The target is a putative toxin-antitoxin system toxin component of the PIN family, from Chloroflexota.

Target sequence: MRIVLDTNVLVSALVAAKSAPAQILARCHSGELELVASPDSLAELRRVLHYPHIRKRLTYSDEQIEGYVAYLEQTAVLLTPTITVQAVPGDPDDDLFVALALEAQAPYLVSGDKHLLSVGHYAGVTILKPAAFLQLWQTLHPEPE

Starting antibody, numbered sequentially along each chain: VH: QVQLQQSDAELVKPGASVKISCKASGYSFDERSMHWVKQKPEQGLEWIGYIYPGLGYTKYNEKFKGKATLTADKSSSTAYMQLNSLTSEDSAVYFCKMNALGYWGQGTTLTVSS VL: DIVMTQSQKFMSTSLGNRVSVTCKASQNIHEFLAWFQQKPGQSPKTLIYSASYRFSGVPDRFTGSGSGTDFTLTINNVQSEDLAEYFCQQLFSSPPTFGGGTKLEIK

The predicted pose of the binder on its target:
């Protein structure tokens, strides 16, 4: 299954190793989920990981930040959306993630952003919080026993 | 099923160029990275670089900049690696592979002999 | 460049035994390590990614462990088809470098 994670979910996965974002990212590493990204979304992630208030929480070196981005770049489904959407009023940066999900035919976009979450659903893409996605995933793929 | 079919073995003279092909099937060629790896029996495996065919985006190991050029033809789902200014040190088996973690081609043996 | 070291170039075992192949990174690579199997005369095959996750179609007897700098590939209940060379590769820093390989022989 293909999935889009917004920038803040990817950042949260690094900051809090036992969080819902971190558990979702682990499912991407296992191959049960396929992370979809773009050159622009990875560039945004790189920028955000270098913000002072994020850096303080990470306790990571510049090399570790670049390693995380490089790993995603080497393992993700990587594309640039050719479609334009106006899914999120007044926030064209969030439209990128919706466009990416549509282009990749990813049924889910995982976000903590209230603007994206208020859209809820757009053209076959369901937008939900990390914890809600994990609950849905566990319902769809129950562990044996 | 994912298949990567590489071109046949090459015997070339020093100073020449060669172009090795890798034809992909069974997955979305445009959306996955295609990696190239060099293998020598006593020197092991070396990563050369990758291309994202849909984007034309490439990344190279600095050691192979100027030596290798990665291209792709989306219409034929075929990736290419051109090696320039060949020397005996370029004699190796060259592999393509889908994604950093995916399936490998069968390998193409290159022999550079005077 | 990050140097990946597989200190044992050769290992011998018997059918049904457990073997462990080790790989050490010259610096912290977290969990960004993969294991590959190359049988004689064949191309490599992916076994393990992210240090511990089995690639599609890989038997359960292959397990990966470790993080940071020290990593282990464990093969339980060794079978005759496990005669191969095993390589690690780090995917943390460019260029993604390989270990020198460990050849597994069956007595």
């Amino acid at each position: 299954m293909r999935i889009v994670l917004d920038t803040n979910v990817l950042v949260s996965a690094l900051v809090a190793a036992k969080s819902a974002p971190a558990q979702i990212l682990a499912r991407c590493h296992s191959g049960e989920l396929e992370l979809v990204a773009s050159p622009d979304s990875l560039a945004e992630l790189r920028r955000v990981l270098h913000y002072p208030h994020i850096r303080k929480r990470l306790t990571y070196s510049d090399e570790q930040i670049e390693g995380y981005v490089a790993y995603l770049e080497q393992t993700a489904v990587l594309l640039t959306p050719t479609i334009t959407v106006q899914a999120v009023p007044g926030d064209p940066d969030d439209d990128l993630f919706v466009a990416l999900a549509l282009e990749a035919q990813a049924p889910y976009l995982v976000s903590g952003d209230k603007h994206l979450l208020s859209v809820g659903h757009y053209a076959g893409v369901t937008i939900l919080k990390p914890a809600a996605f994990l609950q849905l995933w566990q319902t769809l793929h129950p562990e044996p026993e | 099923q994912v298949q990567l079919q590489q071109s046949d073995a090459e015997l070339v003279k020093p100073g020449a160029s060669v172009k090795i092909s890798c034809k992909a099937s069974g997955y979305s060629f445009d959306e996955r990275s295609m990696h190239w790896v060099k293998q020598k029996p006593e020197q092991g495996l070396e990563w050369i670089g990758y291309i994202y065919p849909g984007l034309g985006y490439t990344k190279y190991n600095e050691k192979f900049k100027g030596k290798a050029t990665l291209t792709a033809d989306k219409s034929s789902s075929t990736a290419y690696m051109q090696l320039n200014s060949l020397t005996s040190e370029d004699s190796a088996v060259y592999f393509c592979k889908m994604n950093a973690l995916g399936y490998w081609g069968q390998g193409t043996t290159l022999t550079v002999s005077s | 460049d990050i140097v990946m070291t597989q200190s044992q170039k050769f290992m011998s075992t018997s059918l049904g035994n457990r073997v462990s192949v080790t790989c050490k990174a010259s610096q912290n690579i977290h969990e960004f390590l993969a294991w590959f199997q190359q049988k004689p005369g064949q191309s490599p095959k992916t076994l393990i990614y992210s240090a511990s996750y089995r690639f599609s179609g890989v038997p359960d007897r292959f397990t990966g462990s470790g993080s940071g700098t020290d990593f282990t590939l464990t093969i339980n209940n060794v079978q005759s088809e496990d005669l191969a060379e095993y390589f690690c590769q780090q995917l943390f820093s460019s260029p993604p470098t390989f270990g020198g390989g460990t050849k597994l022989e069956i007595k």

All structures and outcomes here are computational predictions about the binding interface, not measurements.

What happens with VH Y52L and L55S, both in CDR-H2? Tyr52 hydrogen-bonds to the backbone of target Glu73 and Ala76 and touches Leu78, while Leu55 lies against target Pro39, Leu78, Leu79 and Thr80.

Result: The pair is predicted to be severely damaging, with no reliable binding mode. Leucine lacks tyrosine's hydroxyl and serine offers little nonpolar surface, so either loss could be responsible.

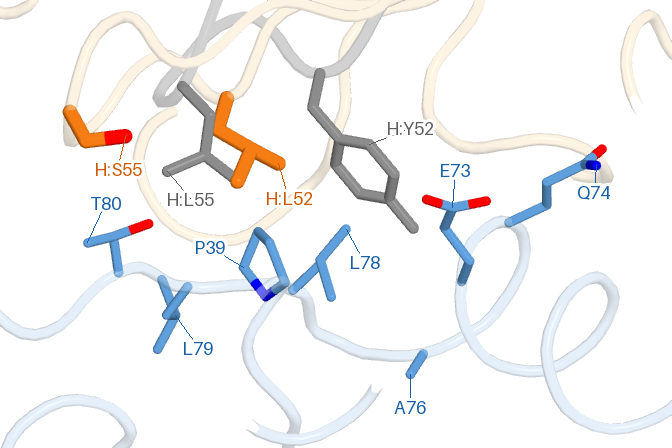
VH Y52L and L55S near target Glu73, Ala76 and Leu78, with old side chains gray, new ones orange and target residues blue. Dashes in these pictures mark polar contacts in a single prediction; the text goes by what most predictions agree on, which may be fewer bonds.

Can VH Y50N and Y52K stand in for two CDR-H2 tyrosines? Tyr50 hydrogen-bonds to target Glu73 and rests on Gln74, beside Tyr52's backbone bonds.

Result: The variant scores far below the start and cannot be placed with confidence. Both replacements can donate hydrogen bonds, but probably lack the rings' shape and rigidity.

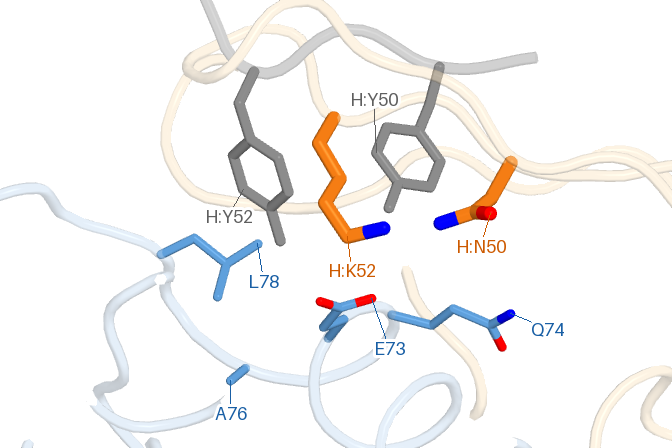
VH Y50N and Y52K with target Glu73, Gln74, Ala76 and Leu78.

What about VH K59Q with VL F32D? Lys59, in CDR-H2, forms a salt bridge with target Glu73; Phe32, in CDR-L1, sits against target Tyr68 and Tyr71.

Result: Predicted affinity decreases sharply, and the docking is uncertain. One change removes a charge pair, and the other brings a carboxylate, which is costly to bury, to an aromatic patch. Both may contribute.

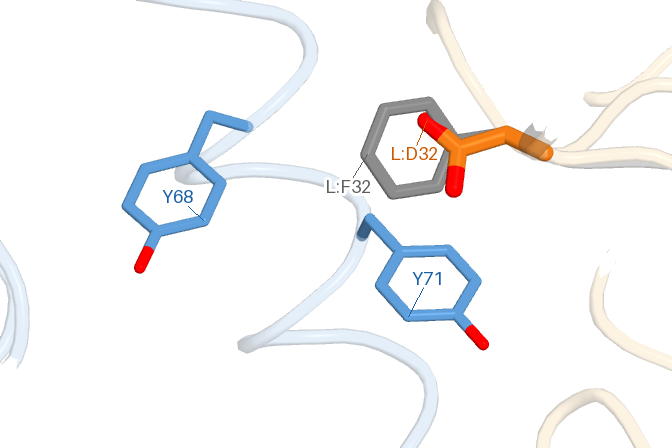
VL F32D, overlaid on the earlier pose, beside target Tyr68 and Tyr71.

How do VH E31S and VL S50V fare? Glu31, in CDR-H1, pairs with target Arg2, touches Val77 and Leu79, and bonds backbone to backbone with Leu78. Ser50, in CDR-L2, hydrogen-bonds to target Tyr71.

Result: They underperform badly in silico, leaving no dependable pose. Serine at VH 31 may cover too little surface, or valine at VL 50 may crowd a site suited to a small hydroxyl.

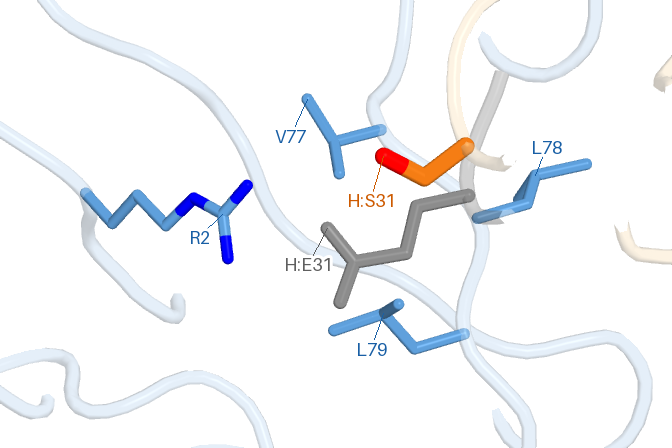
VH E31S with target Arg2, Val77, Leu78 and Leu79.

What follows from VH L55T and VL L91G? Leu55 covers the patch around target Leu78, and Leu91, in CDR-L3, leans on target Tyr71.

Result: This step is predicted to impair binding greatly, and no convincing complex emerges. Trimming both leucines plausibly sacrifices hydrophobic contact in two places.

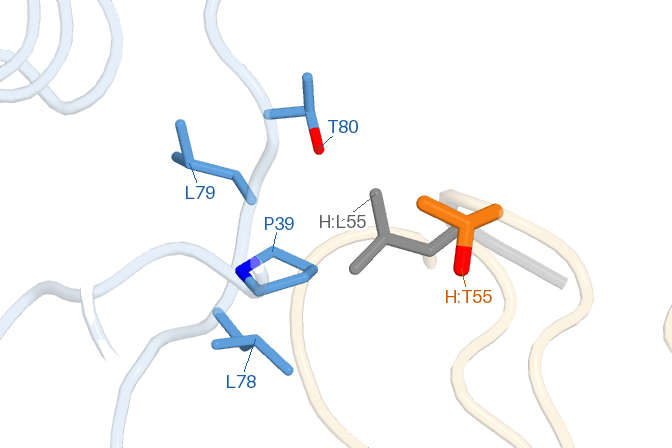
VH L55T, overlaid on the earlier pose, near target Pro39, Leu78, Leu79 and Thr80.

What does VL F92N do alone? This CDR-L3 phenylalanine lies along a target helix at Glu63, Gln64 and Gly67.

Result: It scores below the start, with its placement unresolved. A small polar amide is probably a poor cover for the helix face that glycine leaves exposed.

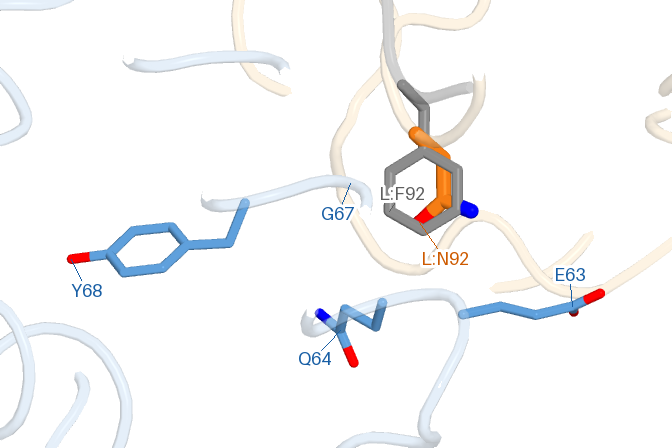
VL F92N beside target Glu63, Gln64, Gly67 and Tyr68.

Suppose VH E31R reverses the charge that pairs with target Arg2?

Result: Predicted affinity decreases, and the model settles on no trustworthy arrangement. Repulsion between the two arginines is a likely cause.

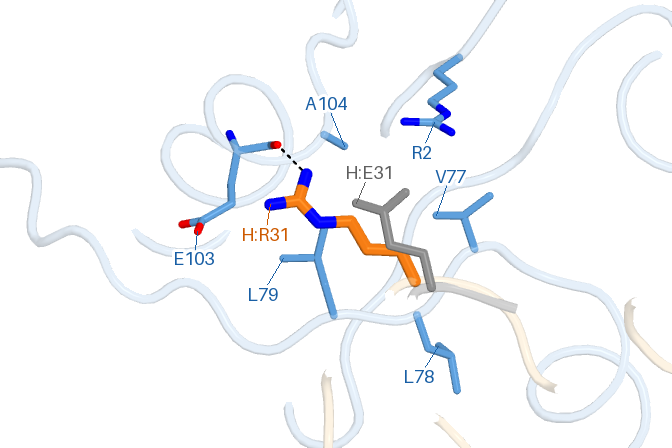
VH E31R with target Arg2, Val77, Leu78 and Leu79.

And VH E31Q together with VH A100P? The first neutralizes the partner of target Arg2; the second replaces a CDR-H3 alanine touching target Gln74.

Result: The pair is predicted to be advantageous and becomes the running best. Gln31 hydrogen-bonds to target Arg2 and keeps the Val77 contact and Leu78 backbone bond. VH Ser28 also bonds to Arg2, while Pro100 meets target Thr75. The salt bridge thus seems dispensable, and proline may stiffen the loop, but the credit cannot be divided.

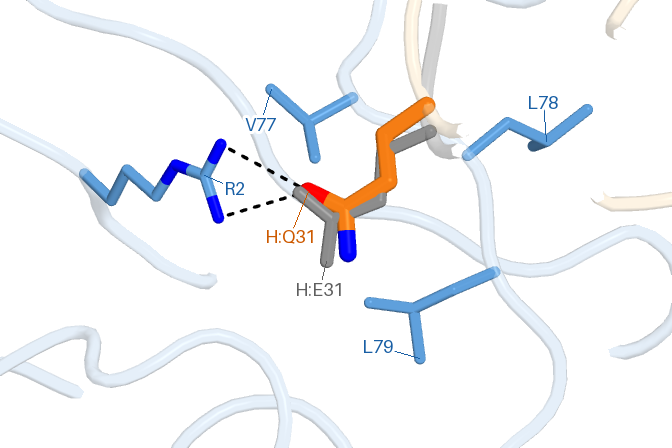
VH E31Q with target Arg2, Val77, Leu78 and Leu79.

On this new background, what about VH Y50F and Y52R? Tyr50 bonds to target Glu73, and Tyr52 now bonds to the backbone of Glu73, Gln74 and Ala76.

Result: The variant falls far below the running best in silico, without a credible pose. Phenylalanine keeps a ring but loses the hydroxyl, and flexible arginine may not reproduce Tyr52's fit.

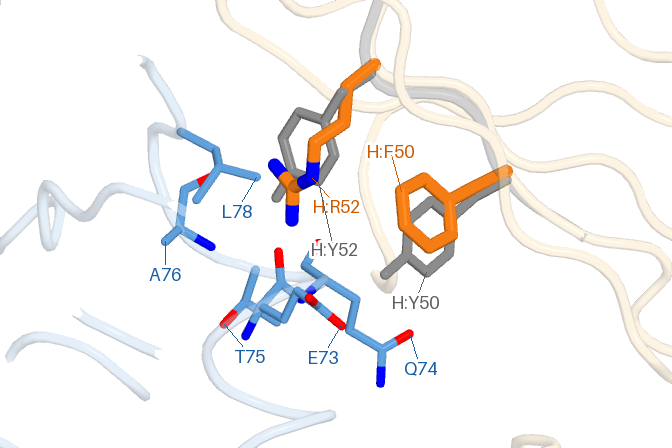
VH Y50F and Y52R, overlaid on the earlier pose, near target Glu73, Gln74 and Ala76.

How does the interface take VH R32Y and N99H? Arg32, in CDR-H1, forms a salt bridge with target Glu34, bonds to Thr75's backbone and touches Val77. Asn99, in CDR-H3, only grazes target Gln74.

Result: The changes are predicted to be tolerated, scoring about level, and are not carried forward. Tyr32 hydrogen-bonds to target Glu34 and still touches Val77, while His99 rests on Thr75. These contacts may offset the lost charge pair.

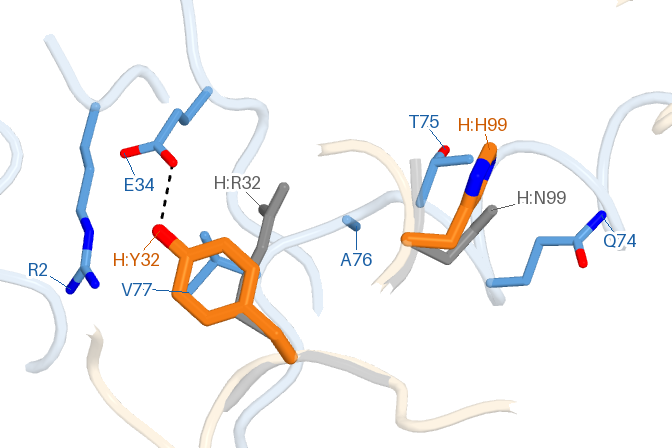
VH R32Y and N99H with target Glu34, Gln74, Thr75 and Val77.

Where do VL S50Q and F92T lead? In the running best, Ser50 bonds to the backbone of target His29, and Phe92 contacts target Gln64, Gly67 and Tyr68.

Result: They are predicted to be very damaging, and the binding mode becomes uncertain. Glutamine may be too long for serine's place, or threonine too small and polar to cover the helix.

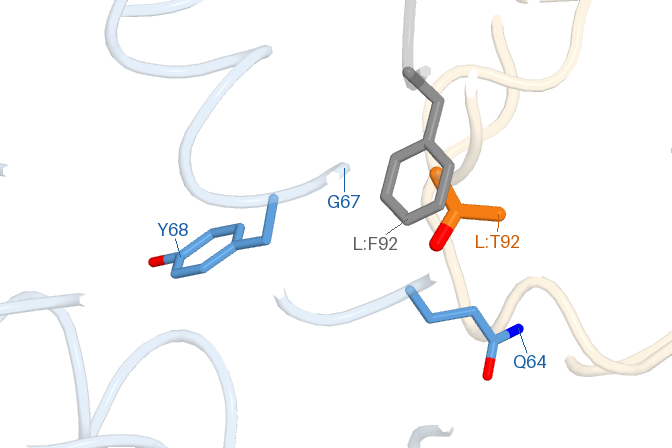
VL F92T beside target Gln64, Gly67 and Tyr68.

What of VH Q31V with VL S52T? Gln31 bonds to target Arg2 and the Leu78 backbone and touches Val77; Ser52, in CDR-L2, has no consistent target contact.

Result: Predicted affinity increases, giving a new running best. Val31 gives up the Arg2 bond but lies against both target Val77 and Leu79, keeping the backbone bond. Thr52 also makes no lasting contact, so valine's hydrophobic fit is the likelier explanation, though it is not tested alone.

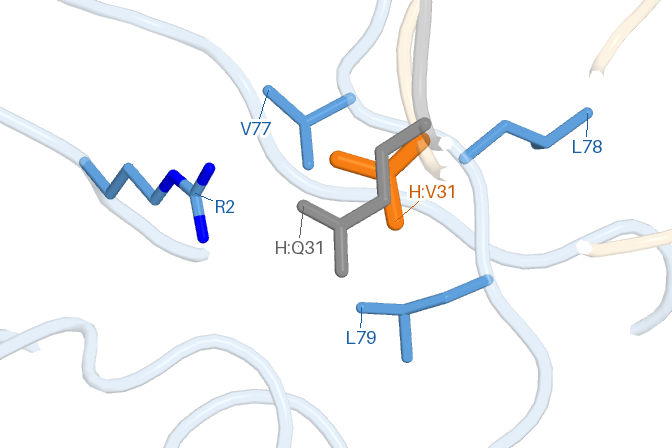
VH Q31V with target Arg2, Val77, Leu78 and Leu79.

What does VH Y52L do by itself? Tyr52 still bonds to the backbone of target Glu73, Gln74 and Ala76, and touches Leu78.

Result: It underperforms by a wide margin in silico, with no reliable docking. This isolates Tyr52, suggesting that plain hydrophobic bulk cannot replace its ring and hydroxyl where the target helix ends.

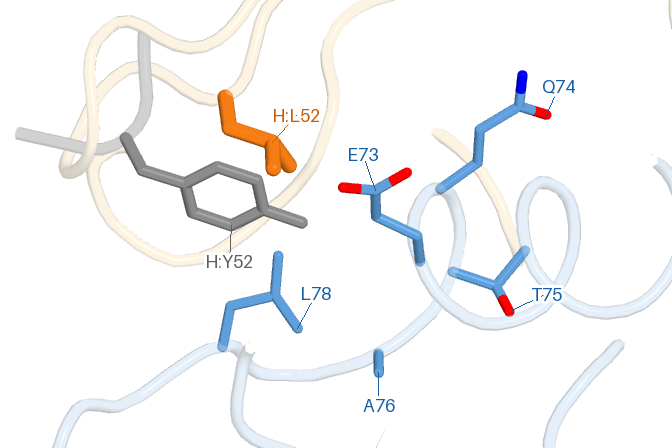
VH Y52L near target Glu73, Gln74, Ala76 and Leu78.

What if VH L55E accompanies the reversion VH P100A? Leu55 contacts target Pro39, Leu78 and Leu79, and Pro100 contacts target Gln74 and Thr75.

Result: The pair is predicted to impair binding strongly. Glu55 bonds to target Thr80 but leaves the nonpolar patch, while Ala100 touches Gln74 and bonds to its backbone. VH Arg32 and Tyr52 lose bonds to the target backbone, despite new contacts from VH Asn99 and VL Tyr53. Lost hydrophobic cover probably matters, though removing proline may too.

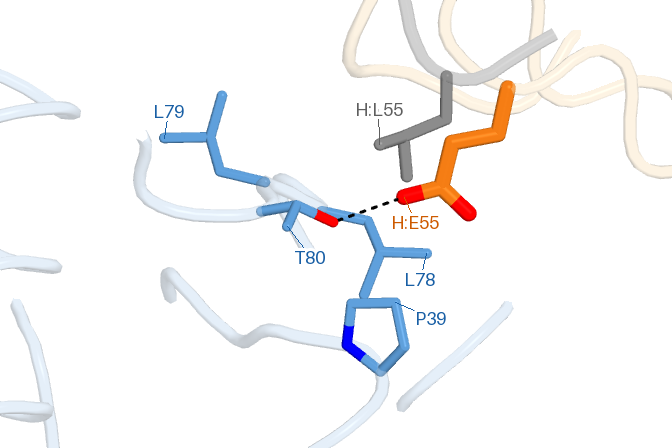
VH L55E with target Pro39, Leu78, Leu79 and Thr80.

How about VH Y50S with VL Q27I? Tyr50 bonds to target Glu73 and rests on Gln74; Gln27, in CDR-L1, bonds to target Glu63.

Result: The variant scores below the running best. Ser50 scarcely reaches target Gln74, while Ile27 settles against target Tyr60 and Gln64. VH Arg32, VL Tyr49 and VL Leu91 lose contacts too. The new packing apparently cannot repay these losses.

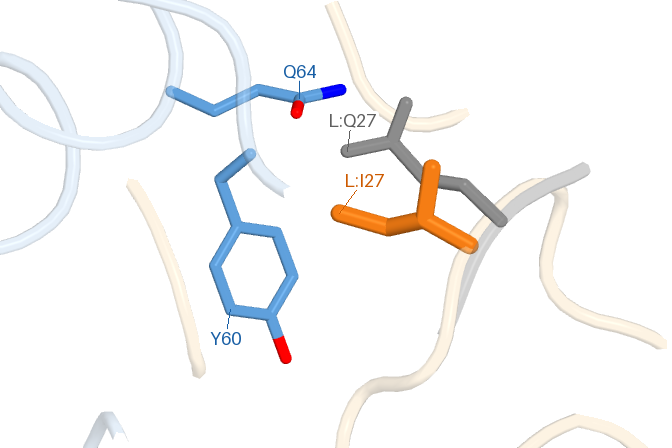
VL Q27I near target Tyr60 and Gln64, with the old binder overlaid on the new pose.

What comes of VH V31G and Y57R? Val31 lies against target Val77 and Leu79, and Tyr57, in CDR-H2, against target Glu73.

Result: Predicted affinity decreases steeply, even though Arg57 forms a salt bridge with target Glu73. Gly31 retains only the Leu78 backbone bond. Lost packing at either position, or glycine's flexibility, may outweigh the new charge pair.

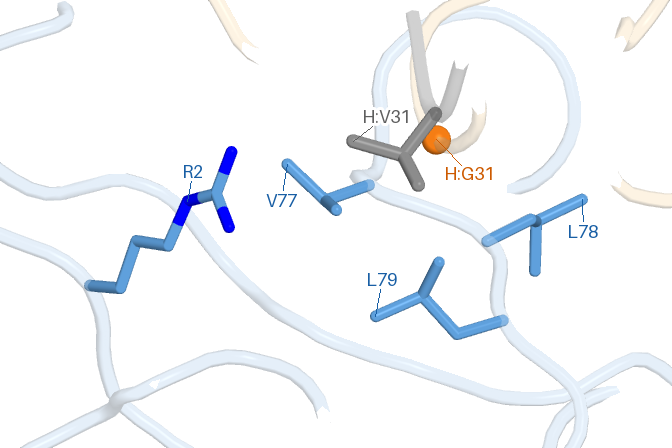
VH V31G with target Arg2, Val77, Leu78 and Leu79.

What happens with VL F92L? Phe92 currently rests on target Gln64 and Gly67.

Result: It outperforms the running best in silico and is kept. Leu92 contacts target Tyr60 and Gln64. Elsewhere, VH Pro100 trades target Thr75 for Tyr71, VH Leu101 reaches target His29, and VL His30 reaches target Thr59. VH Arg32 loses its Thr75 bond and VH Leu55 its Pro39 contact. Unlike asparagine or threonine, leucine keeps the site fully nonpolar, and its shape may let the antibody reseat.

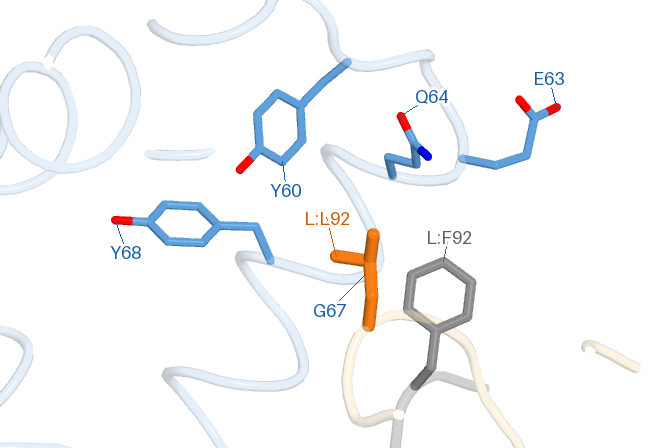
VL F92L with target Tyr60, Gln64, Gly67 and Tyr68.

The overall best carries VH E31V and A100P with VL S52T and F92L. It scores far above the start, with a confidently predicted interface.

Final sequence: VH: QVQLQQSDAELVKPGASVKISCKASGYSFDVRSMHWVKQKPEQGLEWIGYIYPGLGYTKYNEKFKGKATLTADKSSSTAYMQLNSLTSEDSAVYFCKMNPLGYWGQGTTLTVSS VL: DIVMTQSQKFMSTSLGNRVSVTCKASQNIHEFLAWFQQKPGQSPKTLIYSATYRFSGVPDRFTGSGSGTDFTLTINNVQSEDLAEYFCQQLLSSPPTFGGGTKLEIK

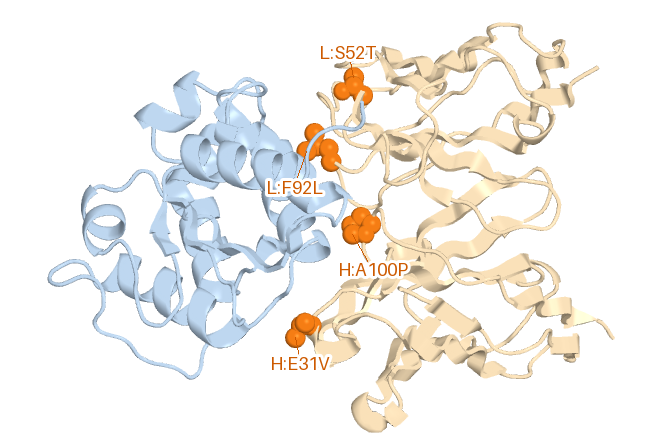
The final complex, with the target pale blue, the binder pale orange and side chains that differ from the start as orange spheres.

What, then, does this target want? Around target Glu73 to Ala76, the predictions favor hydrogen-bonding tyrosines at VH 52 and, less directly tested, VH 50. Along target Val77 to Leu79, they favor a backbone bond flanked by nonpolar side chains, VH Val31 and Leu55. Target Glu34 accepts a hydrogen-bond donor at VH 32, either arginine or, alongside His99, tyrosine. The surface around target Tyr60, Gln64, Tyr68 and Tyr71 suits leucine at VL 92. Evidence from paired changes also supports VL Phe32, VL Leu91, VH Pro100 and a small serine at VL 50.

The predictions argue against replacing VH Tyr52, facing target Arg2 with another arginine, shrinking hydrophobic contacts, or trading them for polar or charged groups, even when that creates a new hydrogen bond or salt bridge.